How does a binder take hold of a surface where greasy side chains sit among polar and charged ones? It has to cover the hydrocarbon without stranding a group that would rather be in water, and it has to find partners for any backbone it buries. That was the problem posed by our target, a HypC/HybG/HupF family hydrogenase formation chaperone from Pseudomonadota.

Here is the target's sequence: MCLAVPAQIISLDGTLAVAEMSGVKKQIDVTLTPEVVPGDWVVVHVGYALQRIDPLKAQETLAAMRTAGNLGSDAMAAS

The starting binder was this nanobody: QVQLVESGGGVVQPGRSLRLSCAASGSLSGVVFIGWYRQAPGKQRELVASILTYNGETNYADSVKGRFTISRDNSKNTMYLQMNSLKPEDTAVYYCYALKVYGSGGYIDDIYIYWGQGTQVTVSS

This is the structural model for those sequences.
């Protein structure tokens, strides 16, 4: 269960993007974040990019998730 | 801050229906998703249904698709989960949630996940 997970945008096609999430490429919807470009980091919930996240903050979040196992639902909620 | 209060849980026989309600209050600006998770004993909390507040698009877990319907009444800041054809495997504590994004300049400063207190749904003979 992953409530909100950082992902890096790899490519874009209209409202769809391929993003890398924990080493796996997945298609996500970027309707909410029309400004993103390849290389940007976003936070993803139920297949939607919610907003861009600073790359350093994304890496910190991912590191926290790896240490705590699969706590994606709480990683961004702790802020 | 967002406050969420669930109601409508109970004990029902298989094949029956229940309707859960979640009343939301507080600072709702920036809430991008609302919906329901559930947690059965000994299992991880799992998504049941969600609404994207921007356009009302709904998402459902495969296990409930076709049986459960999520909806909202924006005039009352209330959302509902209509649960039809209930099965024993639907037994769980049901939590409403709201995902709120704080940010500026097109970047997230913080994401907060708000949870209700939970309401027990038990489906058994």
């Amino acid at each position: 269960m992953c409530l909100a997970v950082p992902a890096q945008i790899i490519s874009l096609d209209g409202t769809l993007a391929v993003a890398e999430m924990s080493g796996v490429k997945k298609q996500i919807d970027v309707t909410l974040t029309p400004e993103v470009v390849p290389g940007d980091w976003v936070v993803v919930h139920v297949g939607y990019a919610l907003q861009r996240i600073d790359p350093l903050k994304a890496q910190e979040t991912l590191a926290a998730m790896r240490t705590a196992g699969n706590l994606g639902s709480d990683a961004m909620a702790a802020s | 801050q967002v406050q969420l209060v669930e109601s409508g849980g109970g004990v029902v026989q298989p094949g029956r229906s229940l309707r859960l309600s979640c009343a939301a209050s507080g600072s709702l600006s920036g809430v991008v998703f609302i919906g329901w998770y559930r947690q059965a004993p000994g299992k991880q909390r799992e998504l049941v249904a969600s609404i994207l507040t921007y356009n009302g698009e709904t998402n459902y877990a495969d296990s409930v698709k076709g049986r459960f319907t999520i909806s909202r009444d924006n005039s009352k800041n209330t959302m509902y989960l209509q649960m039809n054809s209930l099965k024993p495997e639907d037994t769980a504590v049901y939590y409403c949630y709201a995902l709120k994004v704080y940010g500026s300049g097109g970047y997230i400063d913080d994401i907060y996940i708000y949870w209700g207190q939970g309401t027990q749904v038990t489906v058994s003979s």

No experimental measurements were used, so every structure and binding effect here is a computational prediction. Residues are numbered sequentially along each chain, with no antibody numbering scheme.

In the starting model, the binder's Phe33, in CDR1, lay against the target's His45, Val46, Tyr48 and Leu50. CDR2 met target Leu32 and Tyr48, framework residues covered target Met1 and Leu3, and CDR3 reached along the target from His45 to Lys57. A script chose the mutations, always applying them to the best design so far.

The first step was L99N+G106W, and this variant was predicted to perform far worse than the starting design. In CDR3, Leu99 had rested on target His45 and Leu50, while Gly106 made a backbone hydrogen bond to target Arg52. The variant had no reliable pose, so we can only infer a cost from putting an amide on a greasy patch, or an indole where there had been no side chain.

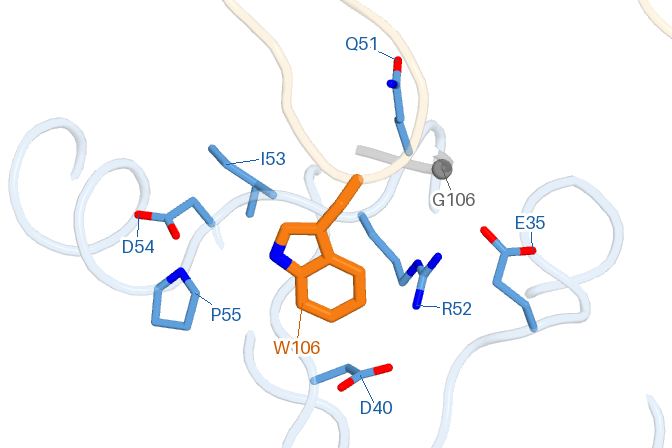
G106W is shown near target Gln51, Arg52, Ile53 and Asp54, with the old residue gray, the new one orange and the target's residues blue. Dashes in these pictures mark polar contacts in a single prediction; a bond that most other predictions lack is treated as absent in the text.

Next came Y97I+Y107W, which greatly decreased the predicted affinity. The binder's Tyr97 had both touched and hydrogen-bonded to target His45, and its Tyr107 had lain across target Arg52, Ile53 and Asp54. The new complex could not be modelled with confidence, but isoleucine has no side-chain group to make that bond, and tryptophan needs more room.

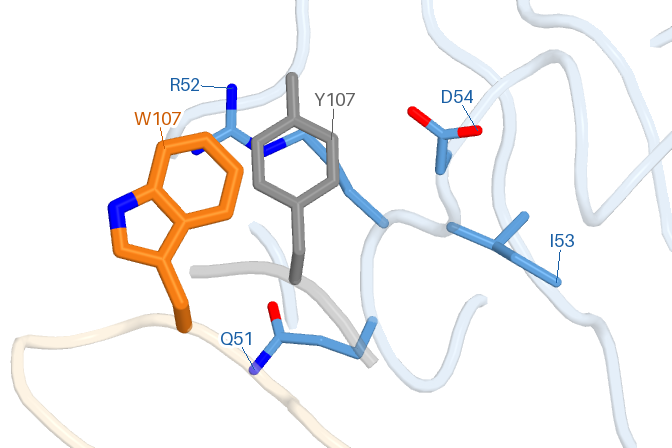
Y107W is shown by target Gln51 through Asp54, with the variant laid onto the earlier design's pose.

For F33L+D109Y, the computed call was worse. Leucine took away the binder's flat ring over target His45, Val46, Tyr48 and Leu50. Tyrosine replaced Asp109, a CDR3 residue whose hydrogen bond to target Lys57 involved backbone. With no dependable pose, neither mutation could be singled out.

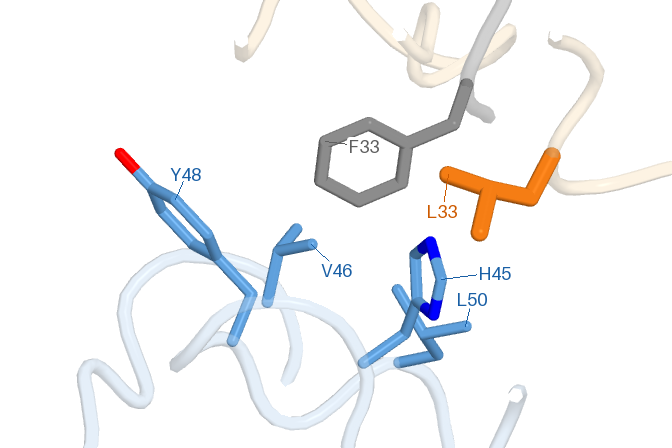
F33L is shown among target His45, Val46, Tyr48 and Leu50.

F33V+L99F+Y107T was also compared with the starting design, and its predicted binding was judged worse. It shrank the binder's rings at 33 and 107 while adding one at 99, facing target His45 and Leu50. The placement was again uncertain, though moving bulk around may have spoiled the fit.

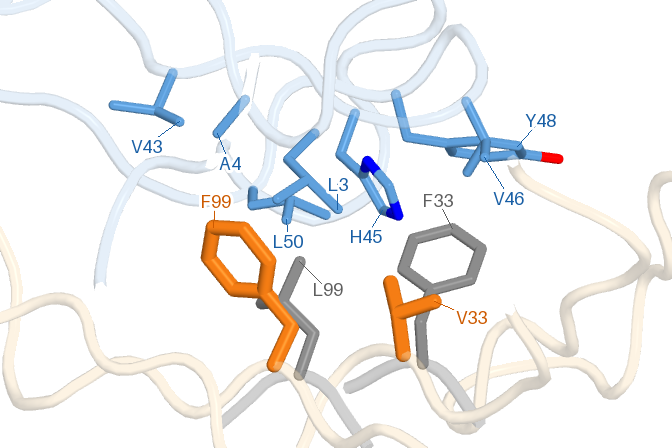
L99F and F33V are shown around target His45, Val46, Tyr48 and Leu50.

According to the model, Y107L+I113V left binding about unchanged. The binder's Leu107 only grazed target Gln51 and Arg52, and Val113 kept target Leu3 but gave up Ala77. Binder Ile111 picked up target Leu50, while binder Val101 lost it and CDR2 let go of target Leu32. The contacts alone would not have suggested a tie.

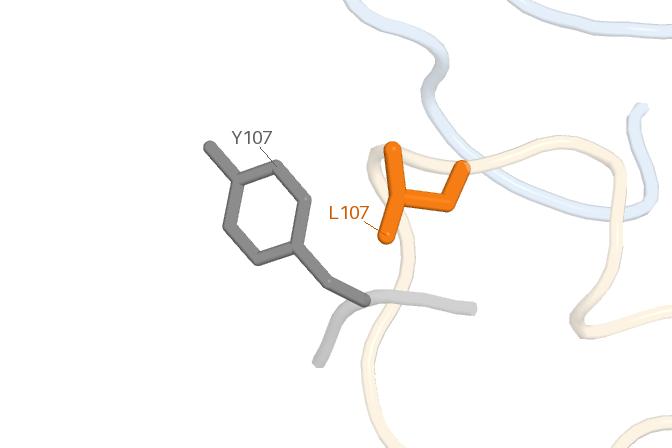
Y107L is shown with the old binder laid onto the new pose and no target residue close enough to draw.

Predicted binding after E57D+I108T was about the same. In CDR2, the shorter Asp57 still hydrogen-bonded to target Tyr48. In CDR3, Thr108 lost isoleucine's packing on target Val43 and its backbone pairing with target Arg52, and the binder's links from Val101 and Asp109 also went. Why these losses cost so little was unclear.

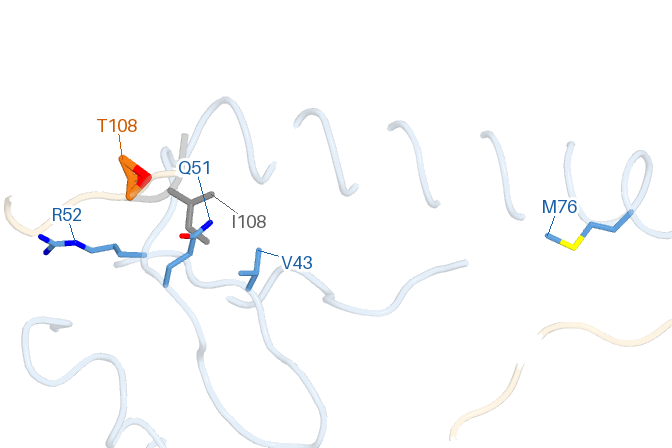
I108T is shown near target Val43, Gln51, Arg52 and Met76.

Against the target, G103T+I108V was predicted to perform far better than the starting design. The binder's Gly103 had made no steady contact, whereas threonine leaned on target Gln51. Val108 kept the backbone pairing with target Arg52 and packed on Gln51 and Ile53, and the framework's Arg45 and Trp115 gained target Met1. Both new residues are beta-branched and favor extended backbone, which may have steadied CDR3 beside the target's strand. The pair was carried forward.

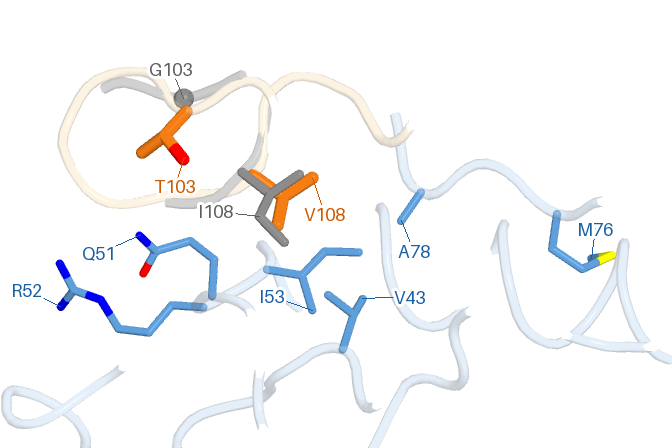
I108V and G103T are shown with target Val43, Gln51, Arg52 and Ile53.

On that background, V32R+Y54R+D109P sharply lowered the predicted affinity. The binder's Val32 had been just brushing target Leu50, its Tyr54 covering target Thr31 and Leu32, and its Asp109 scarcely reaching target Lys57. No trustworthy pose emerged. Added positive charge near leucines, or proline's constraint on CDR3, could have been responsible.

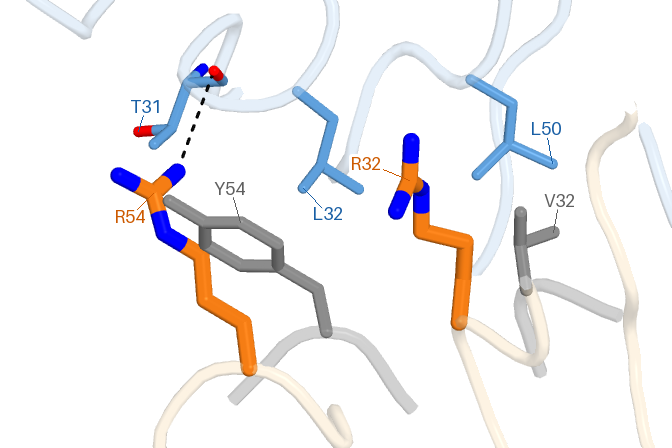
Y54R and V32R are shown beside target Thr31, Leu32 and Leu50.

The computed call on F33I+T103V was far worse, and the model could not settle on a placement. The binder lost its ring over target His45 and Tyr48, along with the hydroxyl of Thr103 beside target Gln51. Three aliphatic replacements for Phe33 had now fared poorly, although always in company.

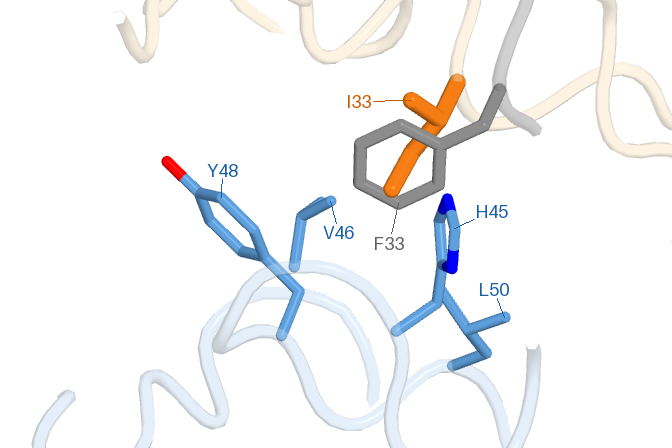
F33I is shown facing target His45, Val46, Tyr48 and Leu50.

Y54R+I113L was set against the best design so far, and its predicted binding was judged equivalent. The binder's Arg54 still lay on target Leu32, presumably through its hydrocarbon stem, and hydrogen-bonded to the backbone of target Thr31. Its Leu113 covered target Leu3 as isoleucine had. This suggested that Y54R alone did not explain the earlier triple mutant.

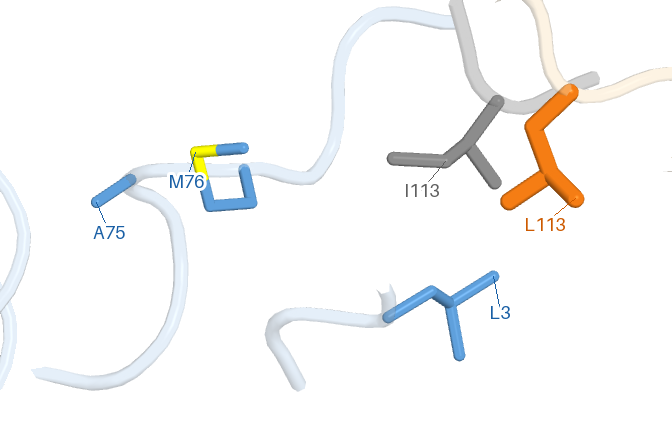
I113L is shown near target Leu3, Ala75 and Met76.

In the model, V32K+E57D increased binding. The binder's Lys32 skimmed target Leu50, much as valine had, and its Asp57 kept the bond to target Tyr48. Farther off, binder Tyr107 gained a hydrogen bond to target Arg52 as Gly106 lost one. These contacts did little to explain the gain, but both mutations joined the best design so far.

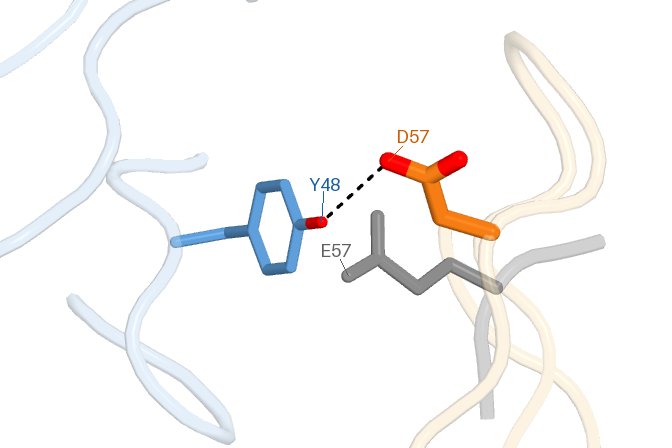
E57D is shown with target Tyr48.

After V101I+D110A+Y112F, predicted binding was stronger. With one more carbon, the binder's Ile101 reached target Gln51 as well as Leu50, and its Lys32 now settled onto that leucine. Ala110 gave up a faint touch on target Lys57, and binder position 112 had no steady contact before or after. Fuller coverage of target Leu50 was a plausible reason, though no mutation was isolated. All three were kept.

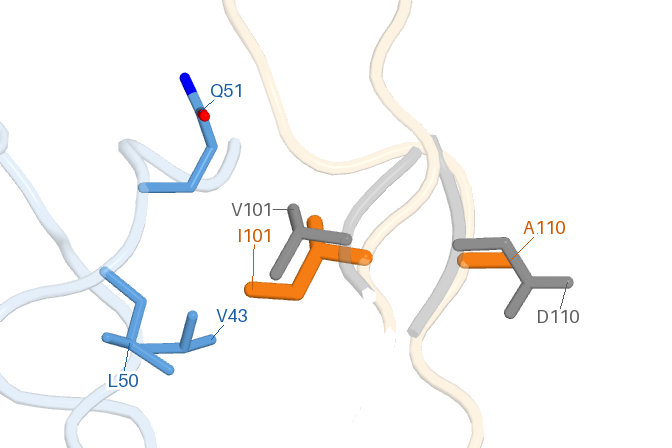
V101I and D110A are shown with target Val43, Leu50 and Gln51.

Y54L+D109V was predicted to perform far worse than the best design so far. The binder's Leu54 still touched target Leu32, and its Val109 retained the backbone bond to target Lys57. Elsewhere, though, binder Lys32 came off target Leu50, Gly106 lost a backbone bond to target Gln51, and Val108 left target Val43. The cost may therefore have been indirect.

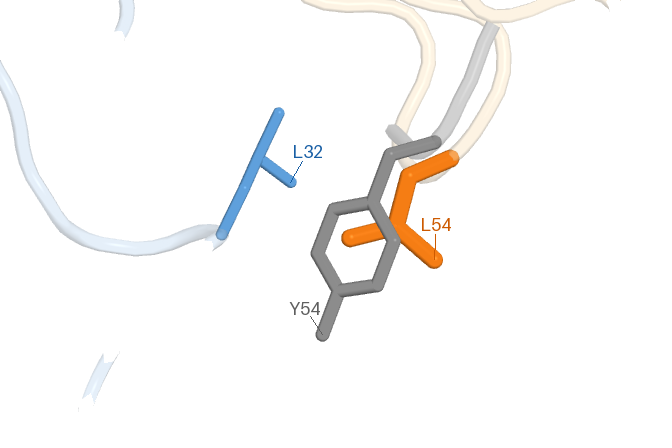
Y54L is shown beside target Leu32.

L52P+I101L+V108P greatly reduced the computed affinity, and the pose shifted. In CDR2, Pro52 kept target Tyr48 but lost Leu32, and in CDR3, Leu101 lost target Gln51. Pro108 no longer paired with the backbone of target Arg52, consistent with proline having no amide hydrogen to donate. The binder's CDR1 gained target Leu32, but its Asp57 and Thr103 lost their partners.

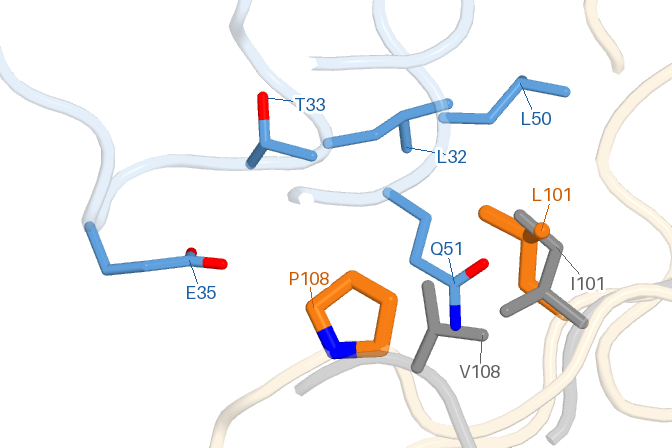
V108P and I101L are shown near target Leu32, Leu50 and Gln51, with the old binder laid onto the new pose.

For G106Y+I113K, the predicted call was far worse. The binder's Gly106 had been bonding through backbone to target Gln51, and its Ile113 had covered target Leu3. No convincing pose was found, but a ring might have crowded the loop, and a charged tip is a poor partner for leucine.

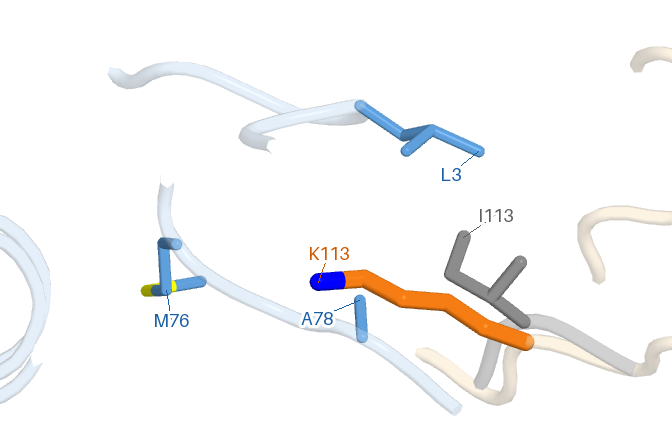
I113K is shown near target Leu3, Met76 and Ala78, with the variant laid onto the earlier design's pose.

When F33Y+L52M+T103K met the best design so far, its modelled binding was judged far worse. The binder's Met52 and Lys103 kept their predecessors' partners, but Tyr33 lost target Tyr48, and binder Lys32 slipped off target Leu50. The added hydroxyl may have fitted poorly, though such modest contact changes hardly accounted for so large a drop.

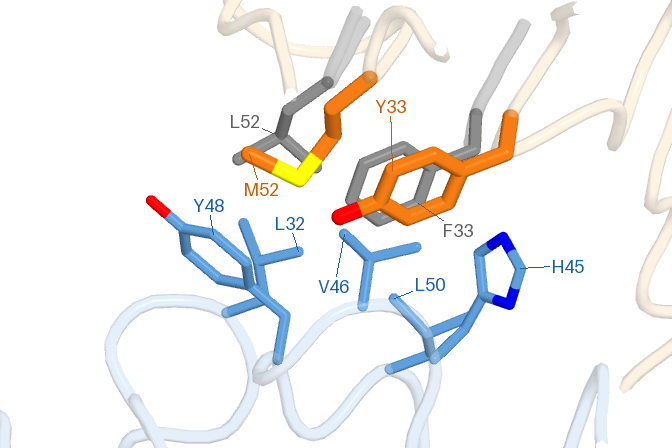
F33Y and L52M are shown among target Leu32, His45, Val46, Tyr48 and Leu50.

According to the model, Y97E+G106N+V108T greatly decreased binding. The binder's Glu97 still bonded to target His45 but no longer covered Leu3. Its Asn106 kept the bond to target Gln51, and Thr108 added one to the backbone of target Arg52. More hydrogen bonds appeared elsewhere, yet binder Phe33 lost target Leu50 and Tyr37 lost target Met1 and Leu3. The new polar contacts apparently could not repay the lost hydrophobic packing.

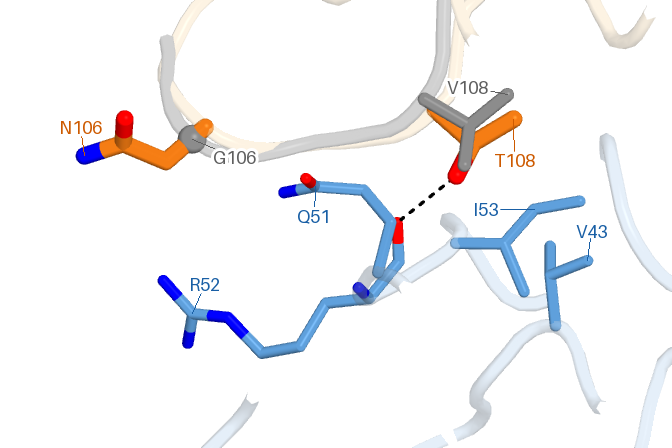
V108T and G106N are shown alongside target Val43, Gln51, Arg52 and Ile53.

Predicted binding after Y107E+D109Q was much weaker. The binder's Glu107 formed a salt bridge with target Arg52, but gave up tyrosine's packing on target Ile53 and sat close to the like charge of target Asp54. Its Gln109 lost the backbone bond to target Lys57. Repulsion and lost contacts may together have outweighed the ion pair.

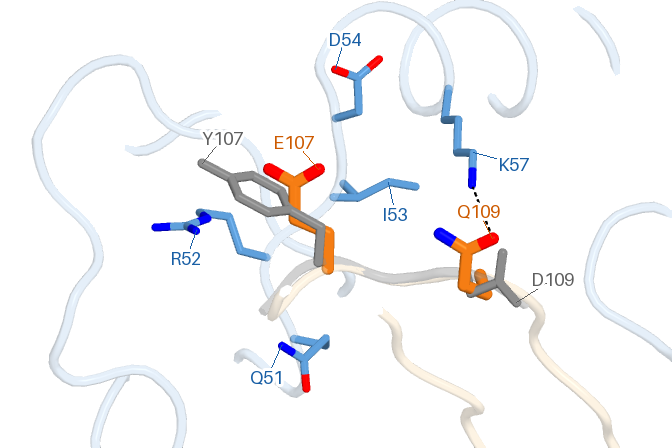
Y107E and D109Q are shown near target Arg52, Ile53, Asp54 and Lys57.

G106Y+V108Q was predicted to perform far worse than the best design so far. The binder's Tyr106 packed on and hydrogen-bonded to target Arg52, while its neighbor Tyr107 lost its own bond there. Gln108 held no steady contact, surrendering valine's backbone pairing and its packing on target Val43, Gln51 and Ile53. Binder Lys32 and Thr103 lost their contacts too, suggesting a wider loosening.

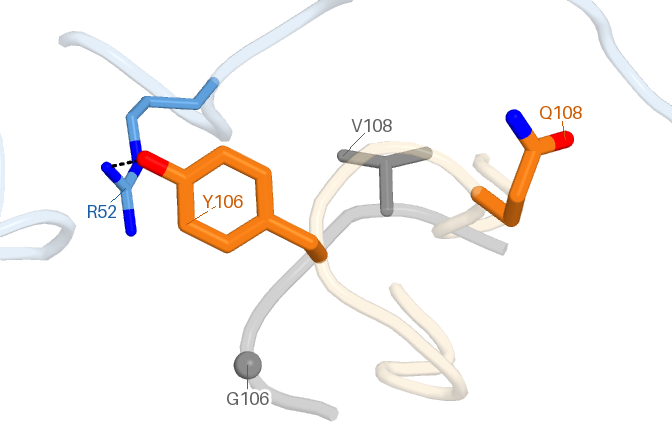
V108Q and G106Y are shown near target Arg52, with the old binder laid onto the new pose.

The best design overall thus carried V32K+E57D+V101I+G103T+I108V+D110A+Y112F. It was predicted to bind far better than the start, with moderate confidence in the modelled interface.

Its sequence was this: QVQLVESGGGVVQPGRSLRLSCAASGSLSGVKFIGWYRQAPGKQRELVASILTYNGDTNYADSVKGRFTISRDNSKNTMYLQMNSLKPEDTAVYYCYALKIYTSGGYVDAIFIYWGQGTQVTVSS

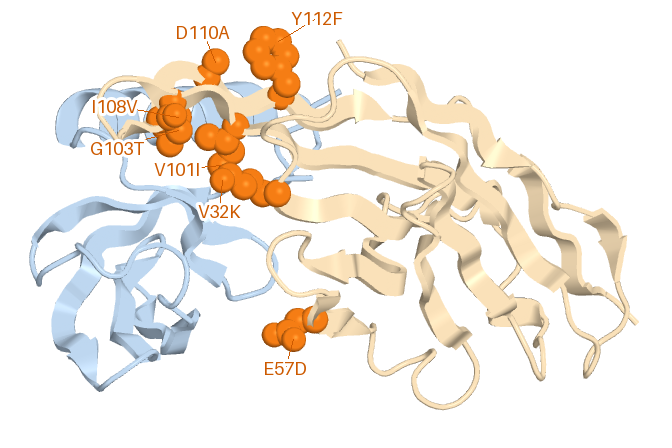
The whole final complex is shown with the target pale blue, the binder pale orange and the side chains that differ from the start as orange spheres.

So what did this target want? Because the mutations came in groups, any preference at a single position remains an inference. The predictions favored a hydrophobic center on the binder, with Phe33 over target His45, Val46, Tyr48 and Leu50, Leu99 and Ile101 also covering Leu50, and Tyr97 offering His45 both a ring and a hydrogen bond. Target Leu3 was best met by binder Tyr37, Trp115 and an aliphatic residue at 113. In CDR2, they favored Leu52 against target Leu32 and Tyr48, tyrosine or arginine at 54, and an acid at 57 to bond with that target tyrosine.

Along the target's Gln51 to Ile53, the predictions favored a CDR3 with threonine at 103, glycine at 106, tyrosine at 107 and a compact valine at 108 pairing backbone to backbone, followed by Asp109 near target Lys57. They disfavored variants that replaced the binder's Phe33, Gly106 or Asp109, put proline or glutamine at 108, brought an acid up to target Asp54, or traded hydrophobic cover of target Leu3 and Leu50 for polar contacts.